Side-chain changes in a minibinder against an Rrf2 family regulator

The target, an Rrf2 family transcriptional regulator from Hyphomicrobiales, possibly a single domain of it: MRLTEQTRYALRVLAHCATHHPDLVRVGAIAQTTELSEYTIFKLLKTATKADLITSYRGRNGGIRLAADPDRITIGTVVRAFEPRFRDCQPAELIASQRIYDGTVDRNLNLALGQGLKAFLSALDRMTLLDLITDDHVGPLTAQARALGLGPRPVTE

The starting binder, 73 residues long: SERERRFRRDEREYYRRLRRFRRRMRANGVHDEDQIDELFFDLVLLAEDEDDDDLELPSDEIEEAFMNDLFGN

Structure prediction before any mutation:
């Protein structure tokens, strides 16, 4: 399962906001730090605002920040907001909508892929933006991956 | 690819609109570039949402209403 470039960029921008939370950040500062164009950032922030992931404050001392604490915003929530196929998608809509070969085979494959998608999103729902910005190599994401048998094996003697 | 060409076109139109907006802000006495960018973001939020992959830019009519509300015309 590969995330789109848009979703990866969104996670980069939201991670920057999480690092500075609860302080406000300015769009220009986000552009400099993330090395994304201002156009790309505005697209991401518009989607994030509609998804209630950020709040904008106006005025001389204005800017943006996360709409909630970083430990309350799951990675699964962000992925759903930025991946159109996951936002309103029923699992059965992951493969071609027209039956060409075999209705039973195509339906069963759609169900199997839907179960995989559900498991993928469920795993991301157990992880937060705070987990993403944690620089501890034994942090929650590393511990959870190890419990699932993912990631590099610990160094042992 | 067609998606990459569309992105570049939309990006160019975005910056064209931003440059126009900056000139109008400066003409009305607003010179702080950070403030201008935040105001432009507010204007962009007024546009209708059509597609998550595209930034829908506000119509000229919406921009005029925004400018009138901001500067009291």
């Amino acid at each position: 399962m590969r995330l789109t470039e848009q979703t990866r960029y969104a996670l980069r921008v939201l991670a920057h906001c999480a690092t500075h939370h609860p302080d406000l950040v300015r769009v220009g500062a986000i552009a400099q730090t993330t090395e994304l164009s201002e156009y790309t950032i505005f697209k991401l922030l518009k989607t994030a605002t509609k998804a209630d992931l950020i709040t904008s404050y106006r005025g001389r001392n204005g800017g943006i920040r996360l709409a909630a604490d970083p430990d309350r915003i799951t990675i699964g929530t962000v992925v759903r907001a930025f991946e159109p196929r996951f936002r309103d998608c029923q699992p059965a809509e992951l493969i071609a909508s027209q039956r060409i070969y075999d209705g039973t085979v195509d339906r069963n494959l759609n169900l199997a892929l839907g179960q995989g998608l559900k498991a993928f999103l469920s795993a991301l729902d157990r992880m937060t933006l705070l987990d993403l910005i944690t620089d501890d190599h034994v942090g929650p994401l590393t511990a959870q991956a190890r419990a699932l048998g993912l990631g590099p094996r610990p160094v042992t003697e | 690819s067609e998606r990459e060409r569309r992105f570049r076109r939309d990006e160019r139109e975005y910056y064209r609109r931003l440059r126009r907006f900056r000139r109008r802000m400066r003409a009305n006495g607003v010179h702080d570039e950070d403030q201008i960018d935040e105001l432009f973001f507010d204007l962009v939020l007024l546009a209708e949402d059509e597609d998550d992959d595209d930034l829908e830019l506000p119509s000229d009519e919406i921009e005029e209403a925004f400018m009138n509300d901001l500067f009291g015309n």

The site centred on the target's helical stretch from E38 to K50, which presented the aromatic Y39 and F42 alongside K43, K46 and K50, with R26, R58 and R87 contributing from elsewhere in the chain. The binder's first helix lay against target Y39, its second covered target F42, L45 and T49, and an acidic loop met the lysines. All structures and binding effects described here, however plausible, were computed and not measured. Each mutant was compared with the baseline, the best design up to that point.

With F7Y, the binder was predicted to bind about as before. Binder F7, in the first helix, rested against target Y39. Tyrosine kept that contact and added a hydrogen bond to target T40, but this brought no clear gain, and F7 stayed.

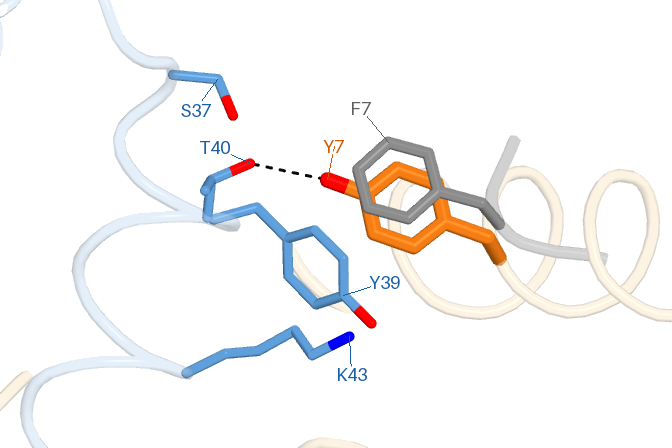
F7Y, with the old side chain in gray, the new one in orange, and target S37, Y39, T40 and K43 in blue. Each close-up shows one of several predicted models, with close polar atoms joined by dashes; only those that persist from model to model count as bonds in the text.

When the binder underwent F41Y, its complex was expected to form less readily. Binder F41, in the second helix, nestled against target F42, L45 and K46, whereas the mutant could not be placed reliably. The added hydroxyl may have been costly to bury in this largely nonpolar patch. F41 was retained.

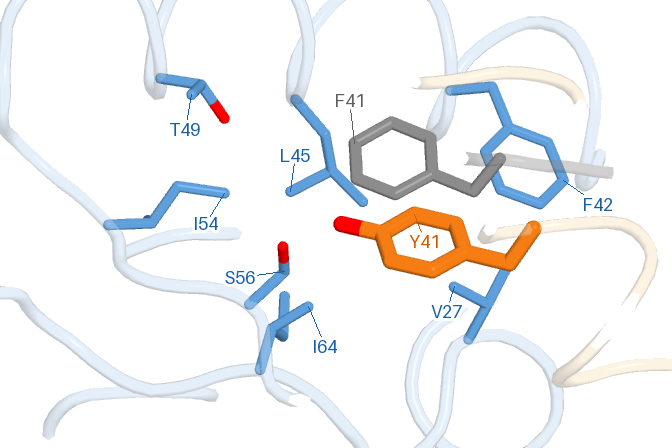
F41Y among target V27, F42, L45, T49 and S56.

The call for E48K was that predicted binding stayed flat. Neither residue at this binder loop position touched the target consistently, which probably explained why reversing the charge mattered so little. Binder F41 lost its contact with target K46 at no evident cost, and the baseline stood.

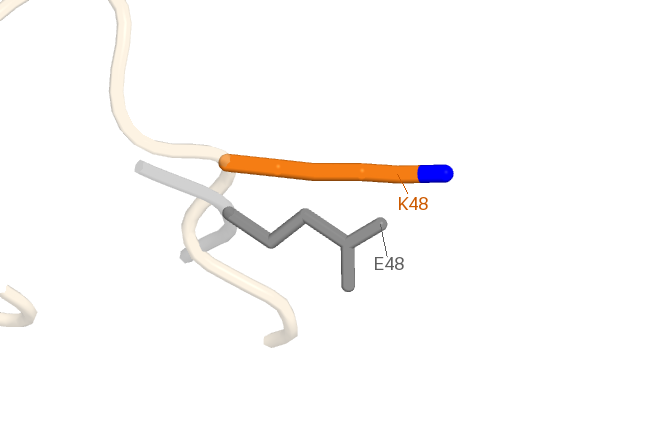
E48K, with no target residue near enough to be drawn.

The likely effect of E11Q was that modelled binding got neither stronger nor weaker. Glutamine leaned on target Y39 from the first helix as glutamate had, suggesting that this contact did not need a charge. The hydrogen bond from binder Y15 to the backbone of target Y39 disappeared, as did the contact between binder F41 and target K46. The mutation was not kept.

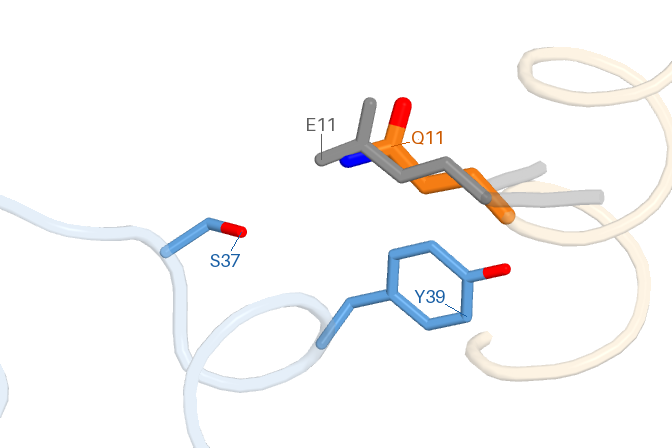
E11Q beside target S37 and Y39.

Carrying D54P, the binder was computed to engage the target much as before. Binder D54, in the loop, only grazed target K43, and proline made no lasting contact. Hydrogen bonds from binder E38 to the target V27 backbone and from the binder D53 backbone to target K43 were lost, apparently with little consequence. D54 remained.

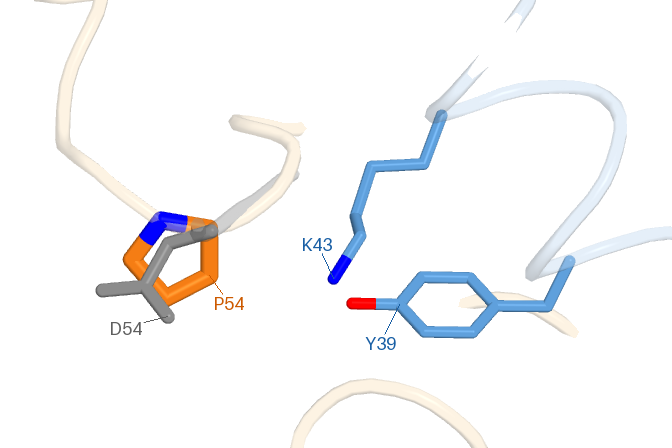
D54P near target Y39 and K43.

Once the binder took on F41D, the complex was predicted to form less readily. A short, charged side chain replaced the ring that had lain on target F42, L45 and K46, and no dependable binding arrangement emerged. Aspartate presumably left the patch uncovered and was itself hard to strip of water. The baseline was unchanged.

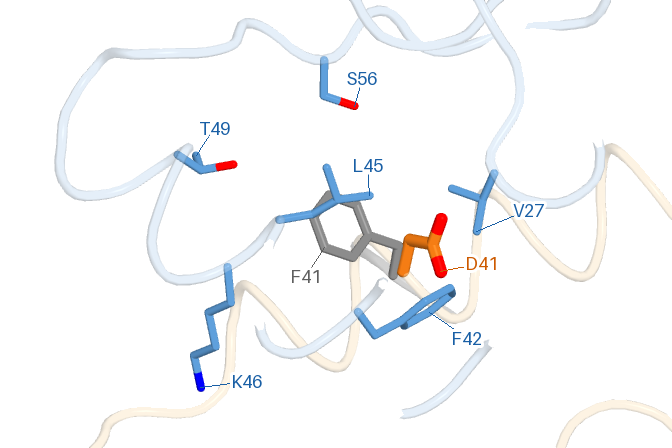
F41D laid onto the baseline's pose, with target F42, L45, K46 and T49.

For F41V, the prediction was that binding went down, and again the mutant's position on the target was uncertain. Valine was nonpolar but probably too short to span target F42, L45 and K46. Together with tyrosine and aspartate, it suggested that this spot called for both the reach and the nonpolar character of phenylalanine, which was kept.

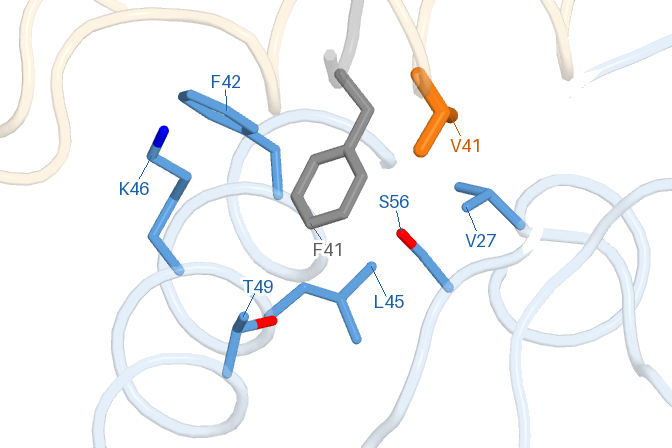
F41V facing target F42, L45, K46 and T49.

The expected effect of E11F was that binding got far weaker. Binder E11 had sat against target Y39, but with phenylalanine the complex had no well-defined structure. Since glutamine had been tolerated, the ring's bulk or shape seemed a likelier cause than the lost charge. The mutation was dropped.

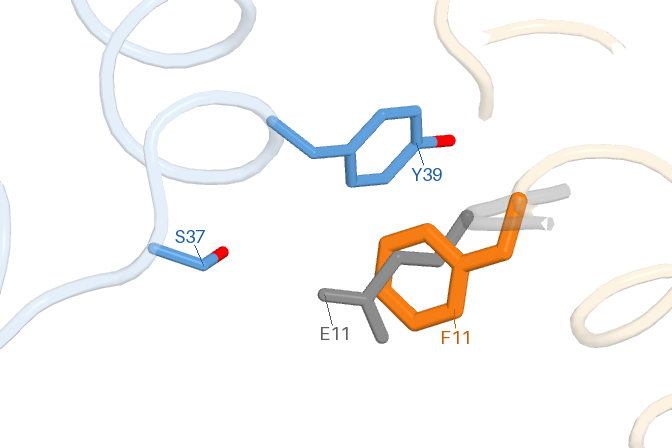
E11F next to target S37 and Y39.

With L45K, the binder was predicted to bind far less readily. Binder L45, in the second helix, lay against target K46 and T49, and the mutant gave no trustworthy placement. Lysine plausibly spoiled a nonpolar contact while bringing positive charge to an already positive surface. Leucine stayed.

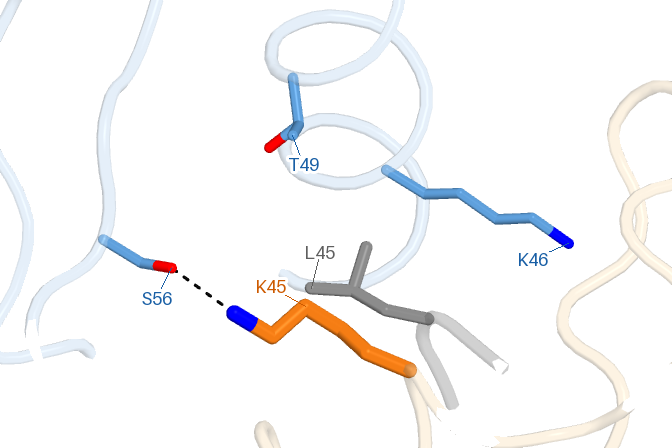
Binder mutation L45K with target K46, T49 and S56.

When the binder underwent E11Y, the modelled complex formed less readily. What became of the contact with target Y39 could not be resolved. The loss was smaller than with phenylalanine, for reasons the contacts did not show, but both results suggested that a slender, flexible side chain fitted better than a ring. E11 was retained.

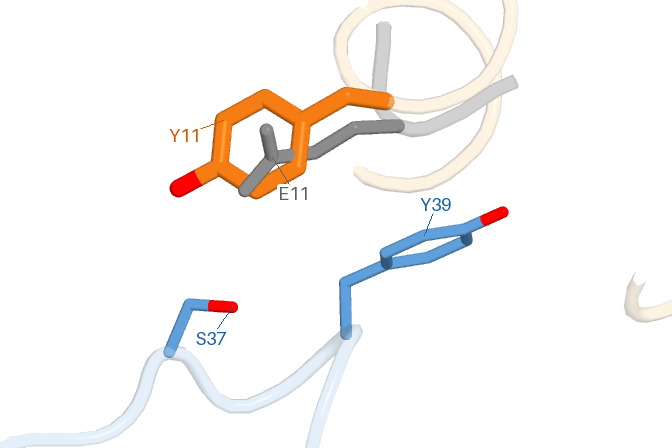
E11Y alongside target S37 and Y39.

The call for Y14F was that predicted binding went sharply up. Binder Y14, in the first helix, had contacted target Y39 and F42. Phenylalanine held on to both and also reached target E38, against which binder Y15 now settled too. Removing the hydroxyl may have let the ring sit closer without burying a polar group. This mutant became the baseline.

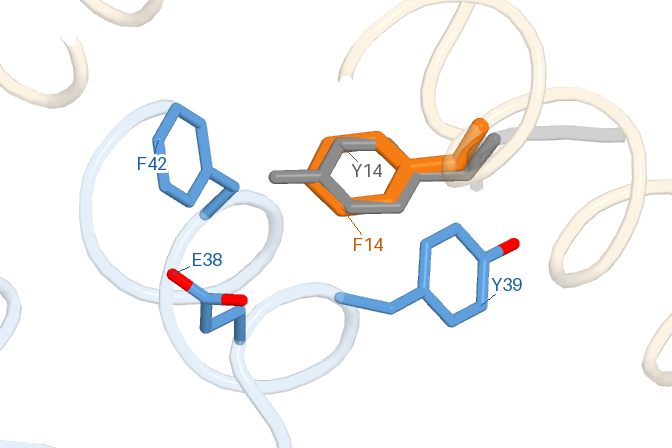
Y14F against target E38, Y39 and F42.

The likely effect of F14V on that new baseline was that computed binding got much weaker. Valine still touched target Y39 and F42 but no longer reached target E38. Binder Y15 lost its hydrogen bonds to the backbone of target E38 and Y39, and binder F41 parted from target S56. A full ring at position 14 thus appeared to help seat other interface residues, and F14 was carried forward.

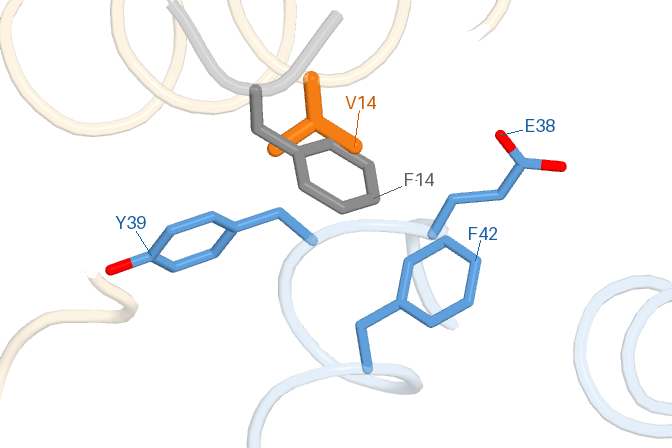
F14V against target E38, Y39 and F42.

Given D52E, the binder was expected to bind about as the baseline did. Binder D52, in the loop, both rested on target R87 and formed a salt bridge with it. Glutamate kept only the salt bridge, so the charge pairing seemed to matter more than the exact fit. D52 stayed.

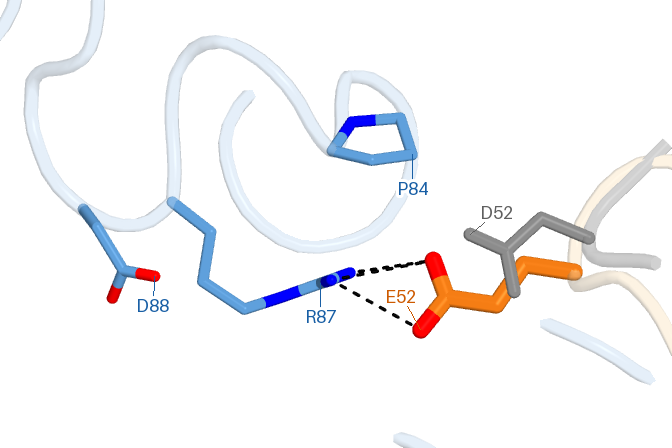
D52E near target P84, R87 and D88.

After L18Q, the complex was predicted to form about as readily. Binder L18, in the first helix, had only brushed target E38, while glutamine made a hydrogen bond to it. As with F7Y, the new bond may merely have replaced bonds to water. The mutation was not adopted.

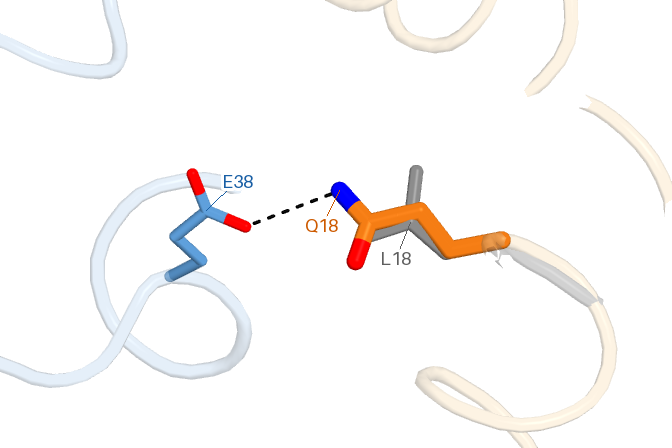
L18Q beside target E38.

For D49R, the computed verdict was that binding went down. Binder D49, in the loop, had lain against target K46 and formed salt bridges with target K46 and K50. Arginine made only glancing contact with them, and the hydrogen bond between the binder V44 backbone and target K46 vanished as well. Attraction had probably turned to repulsion, unlike at binder position 48, where the acid had no regular partner. D49 was kept.

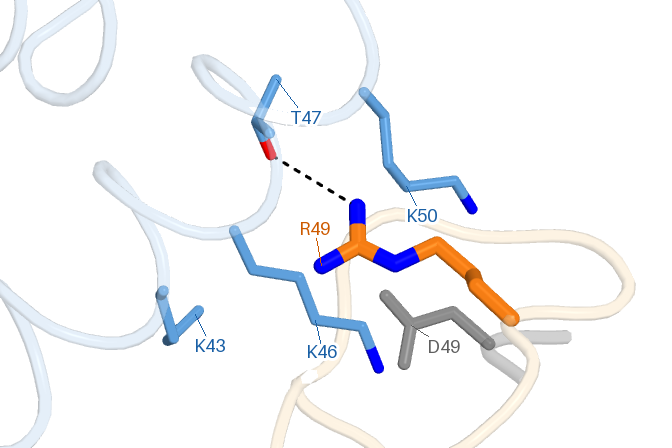
D49R with target K43, K46, T47 and K50.

The predicted effect of D37L was that binding got stronger. Binder D37, in the second helix, had held a negative charge close to target E38, whereas leucine fitted against target E38 and F42. Target E38 also gained a hydrogen bond from binder Y15 and lost its salt bridge with binder R22. Relief of repulsion and added nonpolar contact could both have contributed, and this one mutation did not separate them. It was carried forward.

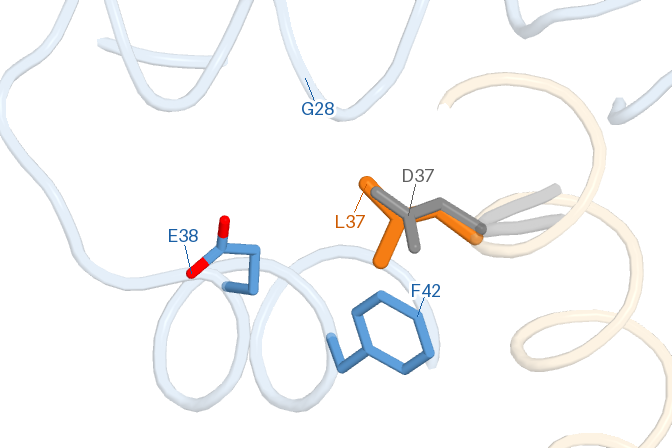
D37L with target G28, E38 and F42.

The best design overall was Y14F+D37L, which ranked far above the start and had a confidently predicted interface: SERERRFRRDEREFYRRLRRFRRRMRANGVHDEDQILELFFDLVLLAEDEDDDDLELPSDEIEEAFMNDLFGN

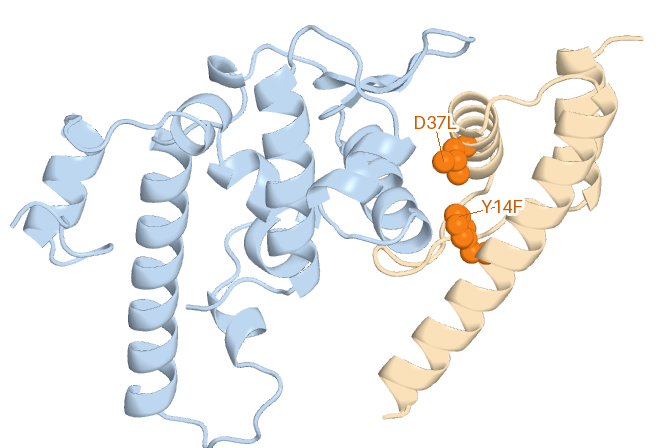
The whole final complex, with the target in pale blue, the binder in pale orange and the side chains changed by Y14F+D37L as orange spheres.

The predictions favored a binder that surrounded target Y39 and F42 with nonpolar side chains of suitable size. Phenylalanine did best among the residues tried at binder positions 14 and 41, where both tyrosine and the smaller valine fell short. Leucine was preferred to aspartate at binder position 37, beside target E38, and to lysine at binder position 45, beside target K46. Binder position 11 suited a slim glutamate or glutamine. In the loop, aspartate at binder position 49 paired with target K46 and K50, while either acid at binder position 52 served for target R87.

The changes to avoid, by the same predictions, were a hydroxyl or a small side chain at binder positions 14 and 41, an acid at 37 or 41, an aromatic ring at 11, and positive charge at 45 or 49. Extra hydrogen bonds from binder positions 7 and 18 offered no clear benefit, and the loosely engaged positions 48 and 54 tolerated the mutations tried.